# An antibody Fv against an HTH hxlR-type domain-containing protein

The target was an HTH hxlR-type domain-containing protein from Actinomycetes.

Target sequence (residues cited without a prefix): MLQWQAEHVCSADQKSLTREILTRLGDKWTMLVVSTLAAGPQRFGSLLAQINGLSHRMLTVTLRALERDGLVSRTAYAEVPPRVEYELTPLGGTLIEIVGTVIDWVDGHQGEVRENRAAFDA

Starting Fv (heavy chain H: and light chain L:, each numbered sequentially): VH: EVQLVESGGGLVQPGGSLRLSCAASGFTFSSYLMHWVRQAPGKGLEWVGWIYPFFGITNYADSVKGRFTISADTSKNTAYLQMNSLRAEDTAVYYCARQDSYYDPSSGLRFYLDYWGQGTLVTVSS VL: DIQMTQSPSSLSASVGDRVTITCRASQDISDYLAWYQQKPGKAPKLLIYSADTLQSGVPSRFSGSGSGTDFTLTISSLQPEDFATYYCQQQWDGKYTFGQGTKVEIK

The two are predicted to dock like this:
């Protein structure tokens, strides 16, 4: 009984986490930040400069969320002034492959999807 | 097979403009970082910039920032380098290159410029 | 910007020699470094990425080592087809800066 309940709770918790991750992948700023970090480690100011329309506050919130999930690591180097850089973790790097797969699917099927939309809207 | 073909090079006067193209085939263009790299006659390689075609994210070398713009048309599998306010020191062969990457669970993100085009010559001279 | 300095700028060696080329970064770049070979009139060709990982199809006589600021490309037994210019490239800060190159001439 306890093991069944634990397995049921884990399954419900897993579905909640899955929904949270899928929601994060749909977030514009999250995907832009993750994709920019596909070019290697970068400073906060570099990320901000490369992503048009991204505010300082939104980048802070996005990076904190990514750090919390273990997808991005933050490293402070002992320099004057301190050098702070952000980088995809091994786990975060796996998202680059997923993002690429989604892009590939869209590229391969966008013609069919557009035709289907046109037919429905007719 | 992966192919990259640059075009649009030629002679242009200082202060002029020119647009280079990099036509890609044999892979899904939208999901690979695409780089421009140049080499002045008898000189070494100089990184110019990159684009992530699907997202339109770019980065540039300081030497060209503000004068050069990298863009992509994913429907044509083509990257572009728009060069404005050209100077004599911009004279070079311009290559495009694809960045491939994979993630190693133990060592993290790995990436490399695995395929290069043949290059196109830009000459900036009066 | 991160600057990359190669040594030597050129060298001459005989077939069978061990050749060593060094590359120094102006700051710590971990192992975010690639090596390229370029023959006259040709586009560069990737040899090594991540400082020490040999690209598929590259002969095993090529090897890379180093981390942080100091990196080495080694050709264990130079072959006639290794006549070329060699470049390192840092890949740390989203700006992919090259070294100035090392020309290897074979006698």

All structures and changes in binding described here were predicted by computation, and none was measured.

## The CDR3 loops and neighboring positions

The first variant combined L:W92I with L:Y96M and was disfavored by the calculation. L:W92 had rested against P41 and E85 and hydrogen-bonded to the latter, whereas isoleucine kept only P41. L:Y96 had packed against A39 and bonded to its backbone, but methionine found no stable partner. Hydrogen bonds gained elsewhere, including one from L:Q27 to R83, apparently did not compensate, and the starting design remained the current lead.

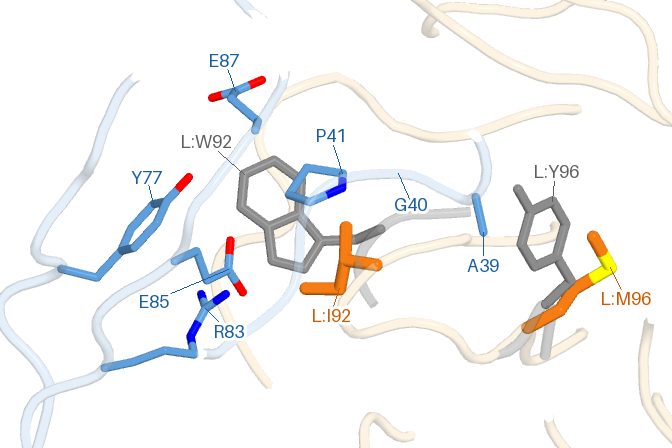
L:W92I and L:Y96M near target A39, P41 and E85, with old side chains in gray, new ones in orange and target residues in blue. These views use one predicted model apiece and draw its polar contacts as dashes; the discussion ignores those that don't recur across predictions.

Pairing H:F54I with L:W92Q was strongly disfavored. The substitutions removed aromatic rings from separate patches, one against I103 and the other against P41 and E85. No reliable binding geometry emerged, so the new contacts could not be read or the loss divided between them.

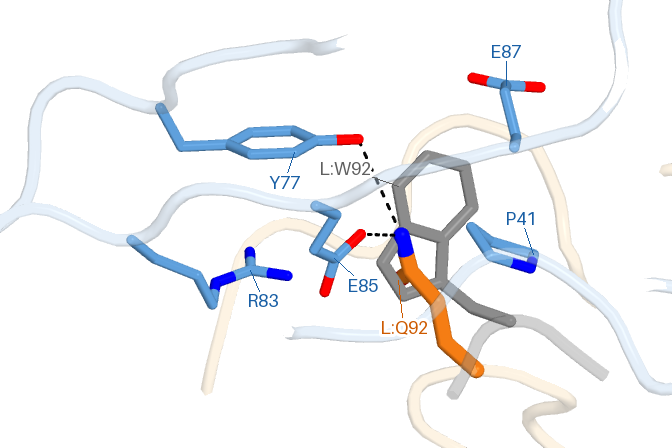
L:W92Q beside target P41 and E85.

The calculation also disfavored H:Y103D. Tyrosine had lain against P90 and G93 from CDR-H3. Aspartate retained G93 and bonded to the backbone of T94, but it lost P90 and brought a negative charge close to E97. Reduced packing and repulsion probably outweighed the new bond.

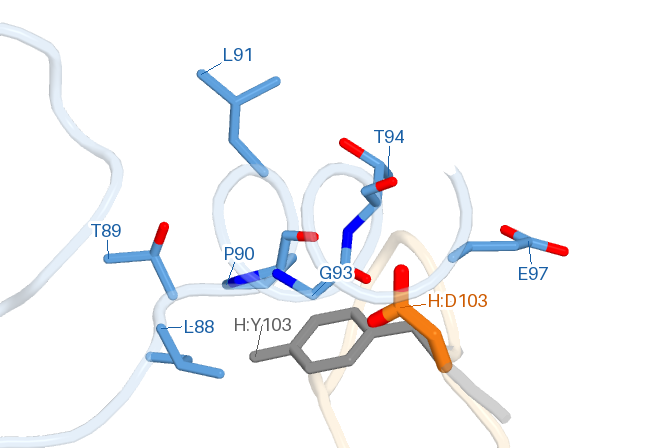
H:Y103D among target P90, G93, T94 and E97.

## CDR-H2 and the target helices

H:F55L was heavily disfavored. The phenylalanine had contacted M31, L32, S35 and V99, bridging a largely nonpolar surface between two helices. With leucine, the complex could not be modelled with confidence, suggesting that hydrophobicity alone did not replace the flat ring.

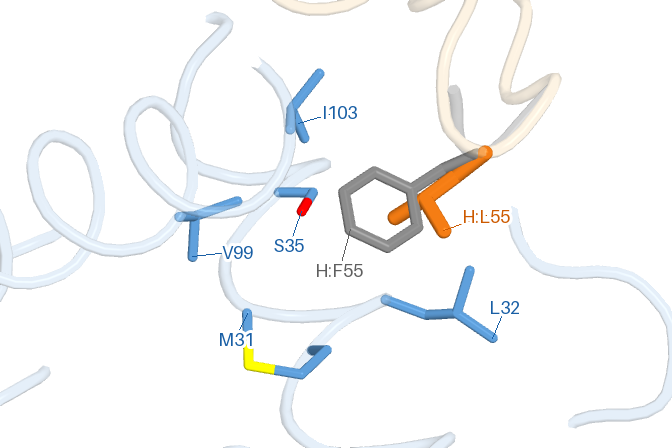
H:F55L beside target M31, L32, S35 and V99.

A variant carrying H:L33D and H:Y52K was likewise strongly disfavored. H:L33 had touched A39, while H:Y52 had packed against S35 and I103. The variant yielded no dependable pose. Burying charges against these uncharged residues would be costly, although neither substitution was tested alone.

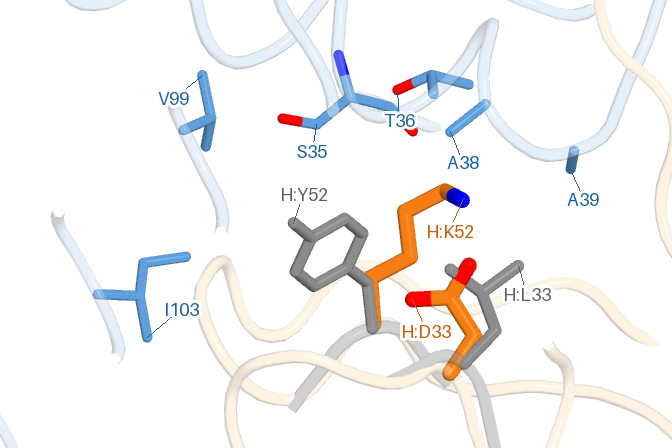
H:L33D and H:Y52K, superimposed on the current lead's pose, near target S35, A39 and I103.

Combining H:F54I with L:D93N was disfavored. Isoleucine still reached I103, and L:N93, like the aspartate before it, only grazed the target around P41. However, H:Y52 lost its contact with I103 and H:S31 its bond to D104. The phenylalanine may have helped to seat its neighbors, though L:D93N could also have contributed.

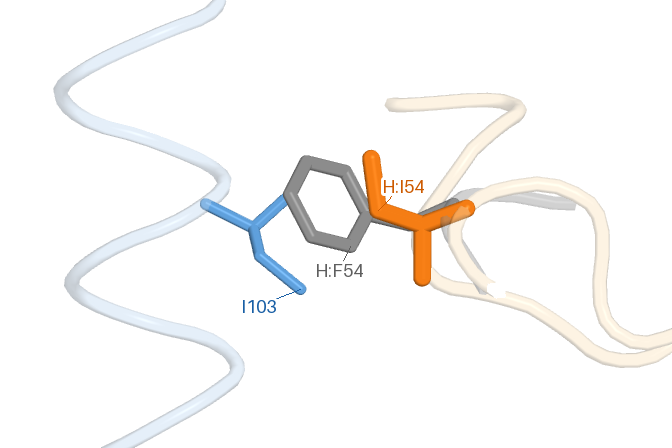
H:F54I next to target I103.

The calculation went against H:F55M with H:F111L as well. Methionine preserved the contacts with M31, L32 and S35 but no longer reached V99. H:F111 had covered A39 and G40, which leucine merely brushed. The contact of H:Y52 with I103 and the bond from L:W92 to E85 also disappeared, consistent with a looser fit once both rings were gone.

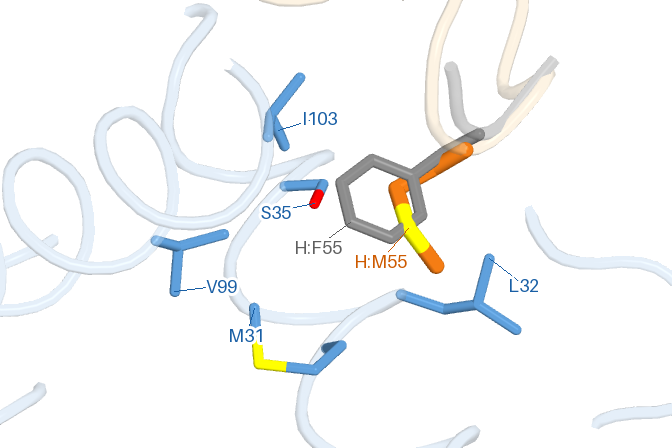
H:F55M near target M31, L32, S35 and V99.

## The surface from L32 to P41

L:Y32S was disfavored by a wide margin. This CDR-L1 tyrosine had packed on the loop residue P41 while hydrogen-bonding to E87 in a nearby strand. The serine variant had no trustworthy placement on the target. Its hydroxyl presumably sat on too short a side chain to serve either role.

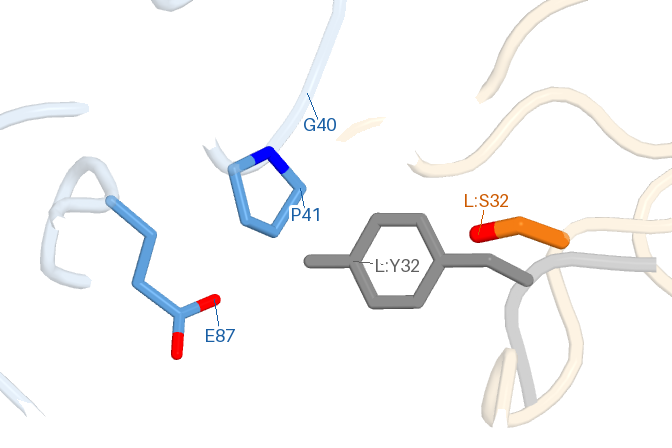
L:Y32S beside target P41 and E87.

H:I57L together with L:W92I was neither favored nor disfavored, and the current lead stood. Leucine met L32, S35 and T36 just as isoleucine had. L:I92 again kept P41 and lost E85, while H:W50 gained contact with Q50. The E85 bond thus appeared dispensable in this setting, pointing tentatively to L:Y96M as the costlier substitution in the first variant.

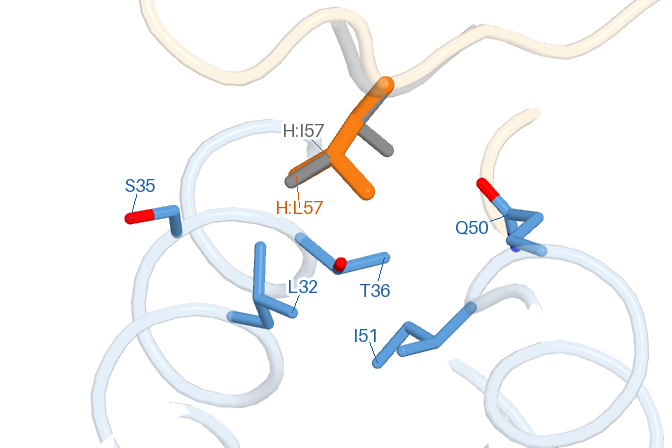
H:I57L against target L32, S35 and T36.

The calculation strongly disfavored L:Y32H. Despite offering a ring and hydrogen-bonding atoms, histidine held neither P41 nor E87. Taken with the serine result, this suggested that the site needed tyrosine's combination of a broad ring and a far-reaching hydroxyl.

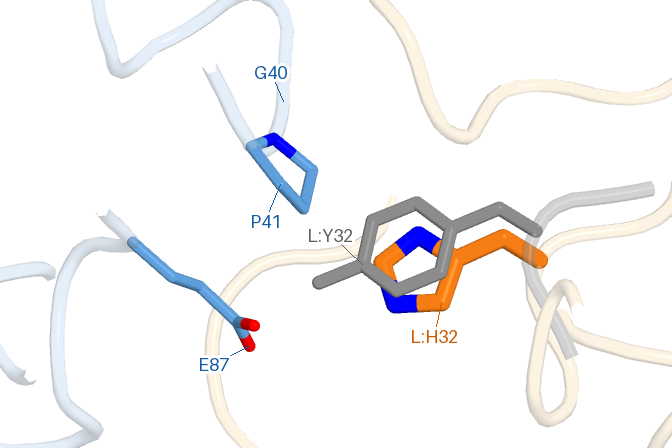
L:Y32H near target P41 and E87.

A variant with H:Y102F and L:Y96G was disfavored. Neither residue at H:102 engaged the target consistently, whereas glycine at L:96 gave up both the packing and the hydrogen bond at A39. L:G94 formed a backbone bond with A39, but H:L33 lost contact with that residue and H:I57 with T36. Removal of L:Y96 was the likelier cause, though it was not isolated.

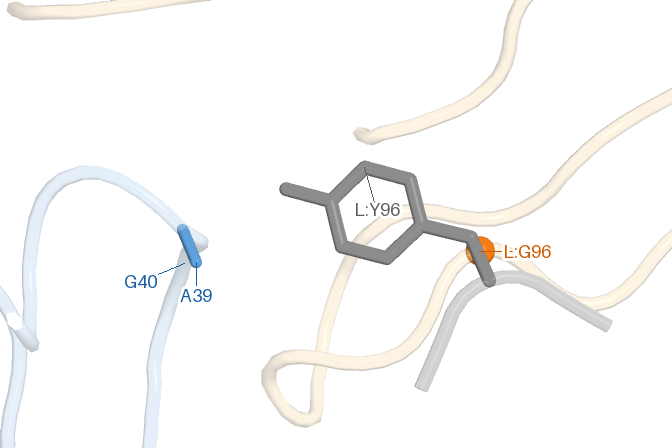
L:Y96G beside target A39 and G40.

## CDR-H1 and the helix from G93 to D107

H:S31R was favored by the calculation. Serine had touched I103 and hydrogen-bonded to D104. Arginine lay across G100 and formed salt bridges with E97 and D104, while H:T28 also gained a bond to D104. The glycine probably left room for a long, positive side chain to reach acidic residues on either side of it. This variant became the current lead.

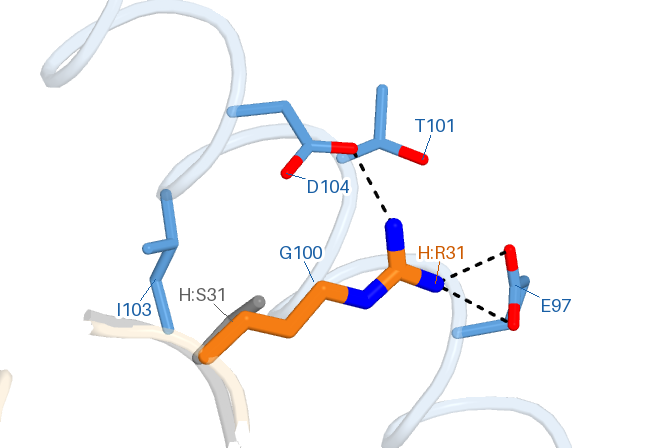
H:S31R along target E97, G100 and D104.

On that background, H:F55S with H:Y103E was disfavored. Serine lost V99 and only skimmed L32 and S35, although H:F54 now contacted V99. Glutamate kept G93 and T94 but gave up the packing and backbone hydrogen bond that H:Y103 made with P90 in the current lead. Both acidic replacements at H:103 had therefore lost P90, although here the accompanying substitution obscured the cost.

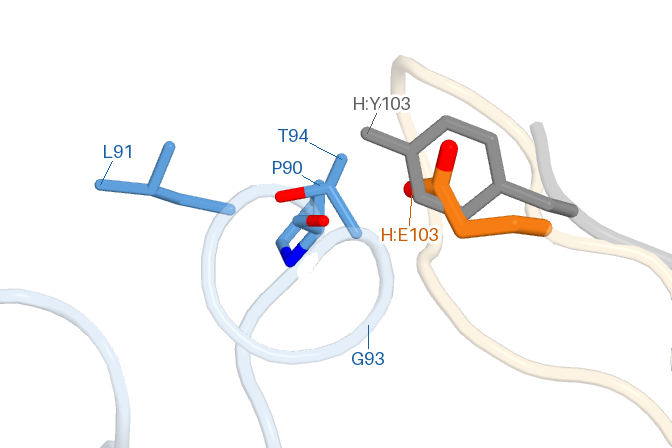
H:Y103E near target P90, G93 and T94.

The calculation was essentially indifferent to H:L33F. The ring extended the contact from A39 to include A38, but the extra packing brought no clear predicted gain, and the substitution was not retained.

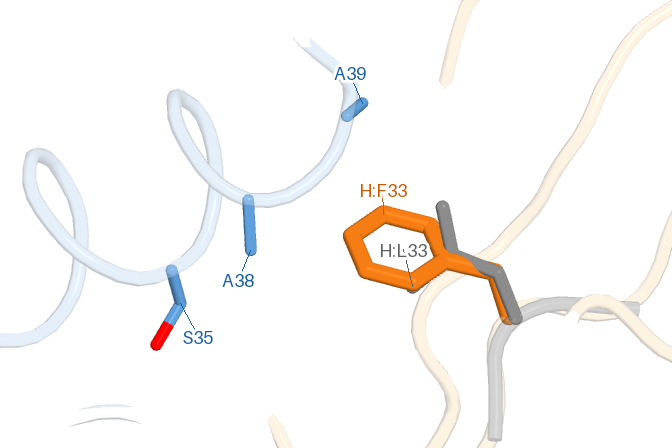
H:L33F against target A38 and A39.

When H:T28S accompanied H:L33F, the variant was favored and became the current lead. H:F33 again covered A38 and A39. H:T28 had bonded to D104 and packed against D104 and D107, whereas serine made only marginal contact with D104. Since H:L33F alone had been neutral, H:T28S appeared to tip the balance, at least alongside phenylalanine. The contacts did not explain why.

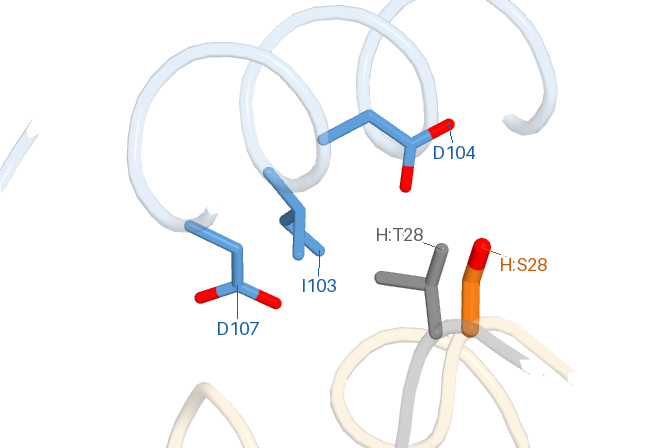
H:T28S near target D104 and D107.

## Requirements of the target surface

The best design carried H:T28S, H:S31R and H:L33F. It was strongly favored over the starting Fv, and its interface was predicted with confidence.

Final sequence: VH: EVQLVESGGGLVQPGGSLRLSCAASGFSFSRYFMHWVRQAPGKGLEWVGWIYPFFGITNYADSVKGRFTISADTSKNTAYLQMNSLRAEDTAVYYCARQDSYYDPSSGLRFYLDYWGQGTLVTVSS VL: DIQMTQSPSSLSASVGDRVTITCRASQDISDYLAWYQQKPGKAPKLLIYSADTLQSGVPSRFSGSGSGTDFTLTISSLQPEDFATYYCQQQWDGKYTFGQGTKVEIK

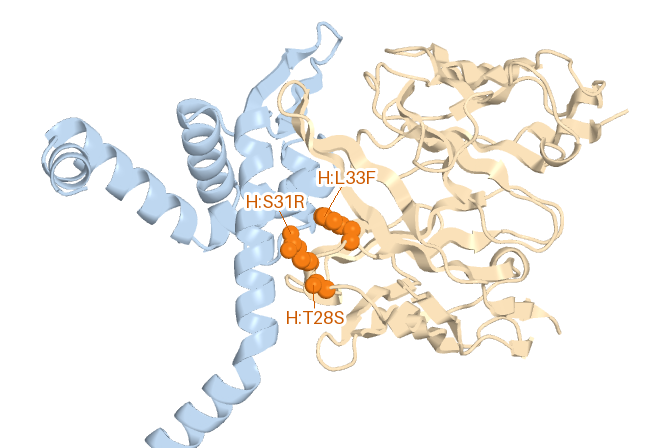
The final complex, with the target in pale blue, the Fv in pale orange and side chains that differ from the start as orange spheres.

The predictions favored a largely aromatic binding surface with a well-placed positive charge. Arginine at H:31 suited the acidic pair E97 and D104, while H:S30 bonded to D107. Serine at H:28 with phenylalanine at H:33 added a further predicted gain.

The helical patch of L32, S35, V99 and I103 was best served by H:Y52, H:F54 and H:F55, with aliphatic H:I57 alongside. H:F33, H:W50 and H:F111 enclosed A39. Tyrosines that both packed and hydrogen-bonded suited L:32 (P41 and E87), L:96 (A39) and H:103 (P90). Leucine at H:57 and isoleucine at L:92 were tolerated together.

The calculation argued against shrinking these aromatic residues, most clearly L:Y32 and H:F55, against acidic side chains at H:103, and against introducing charges jointly at H:33 and H:52.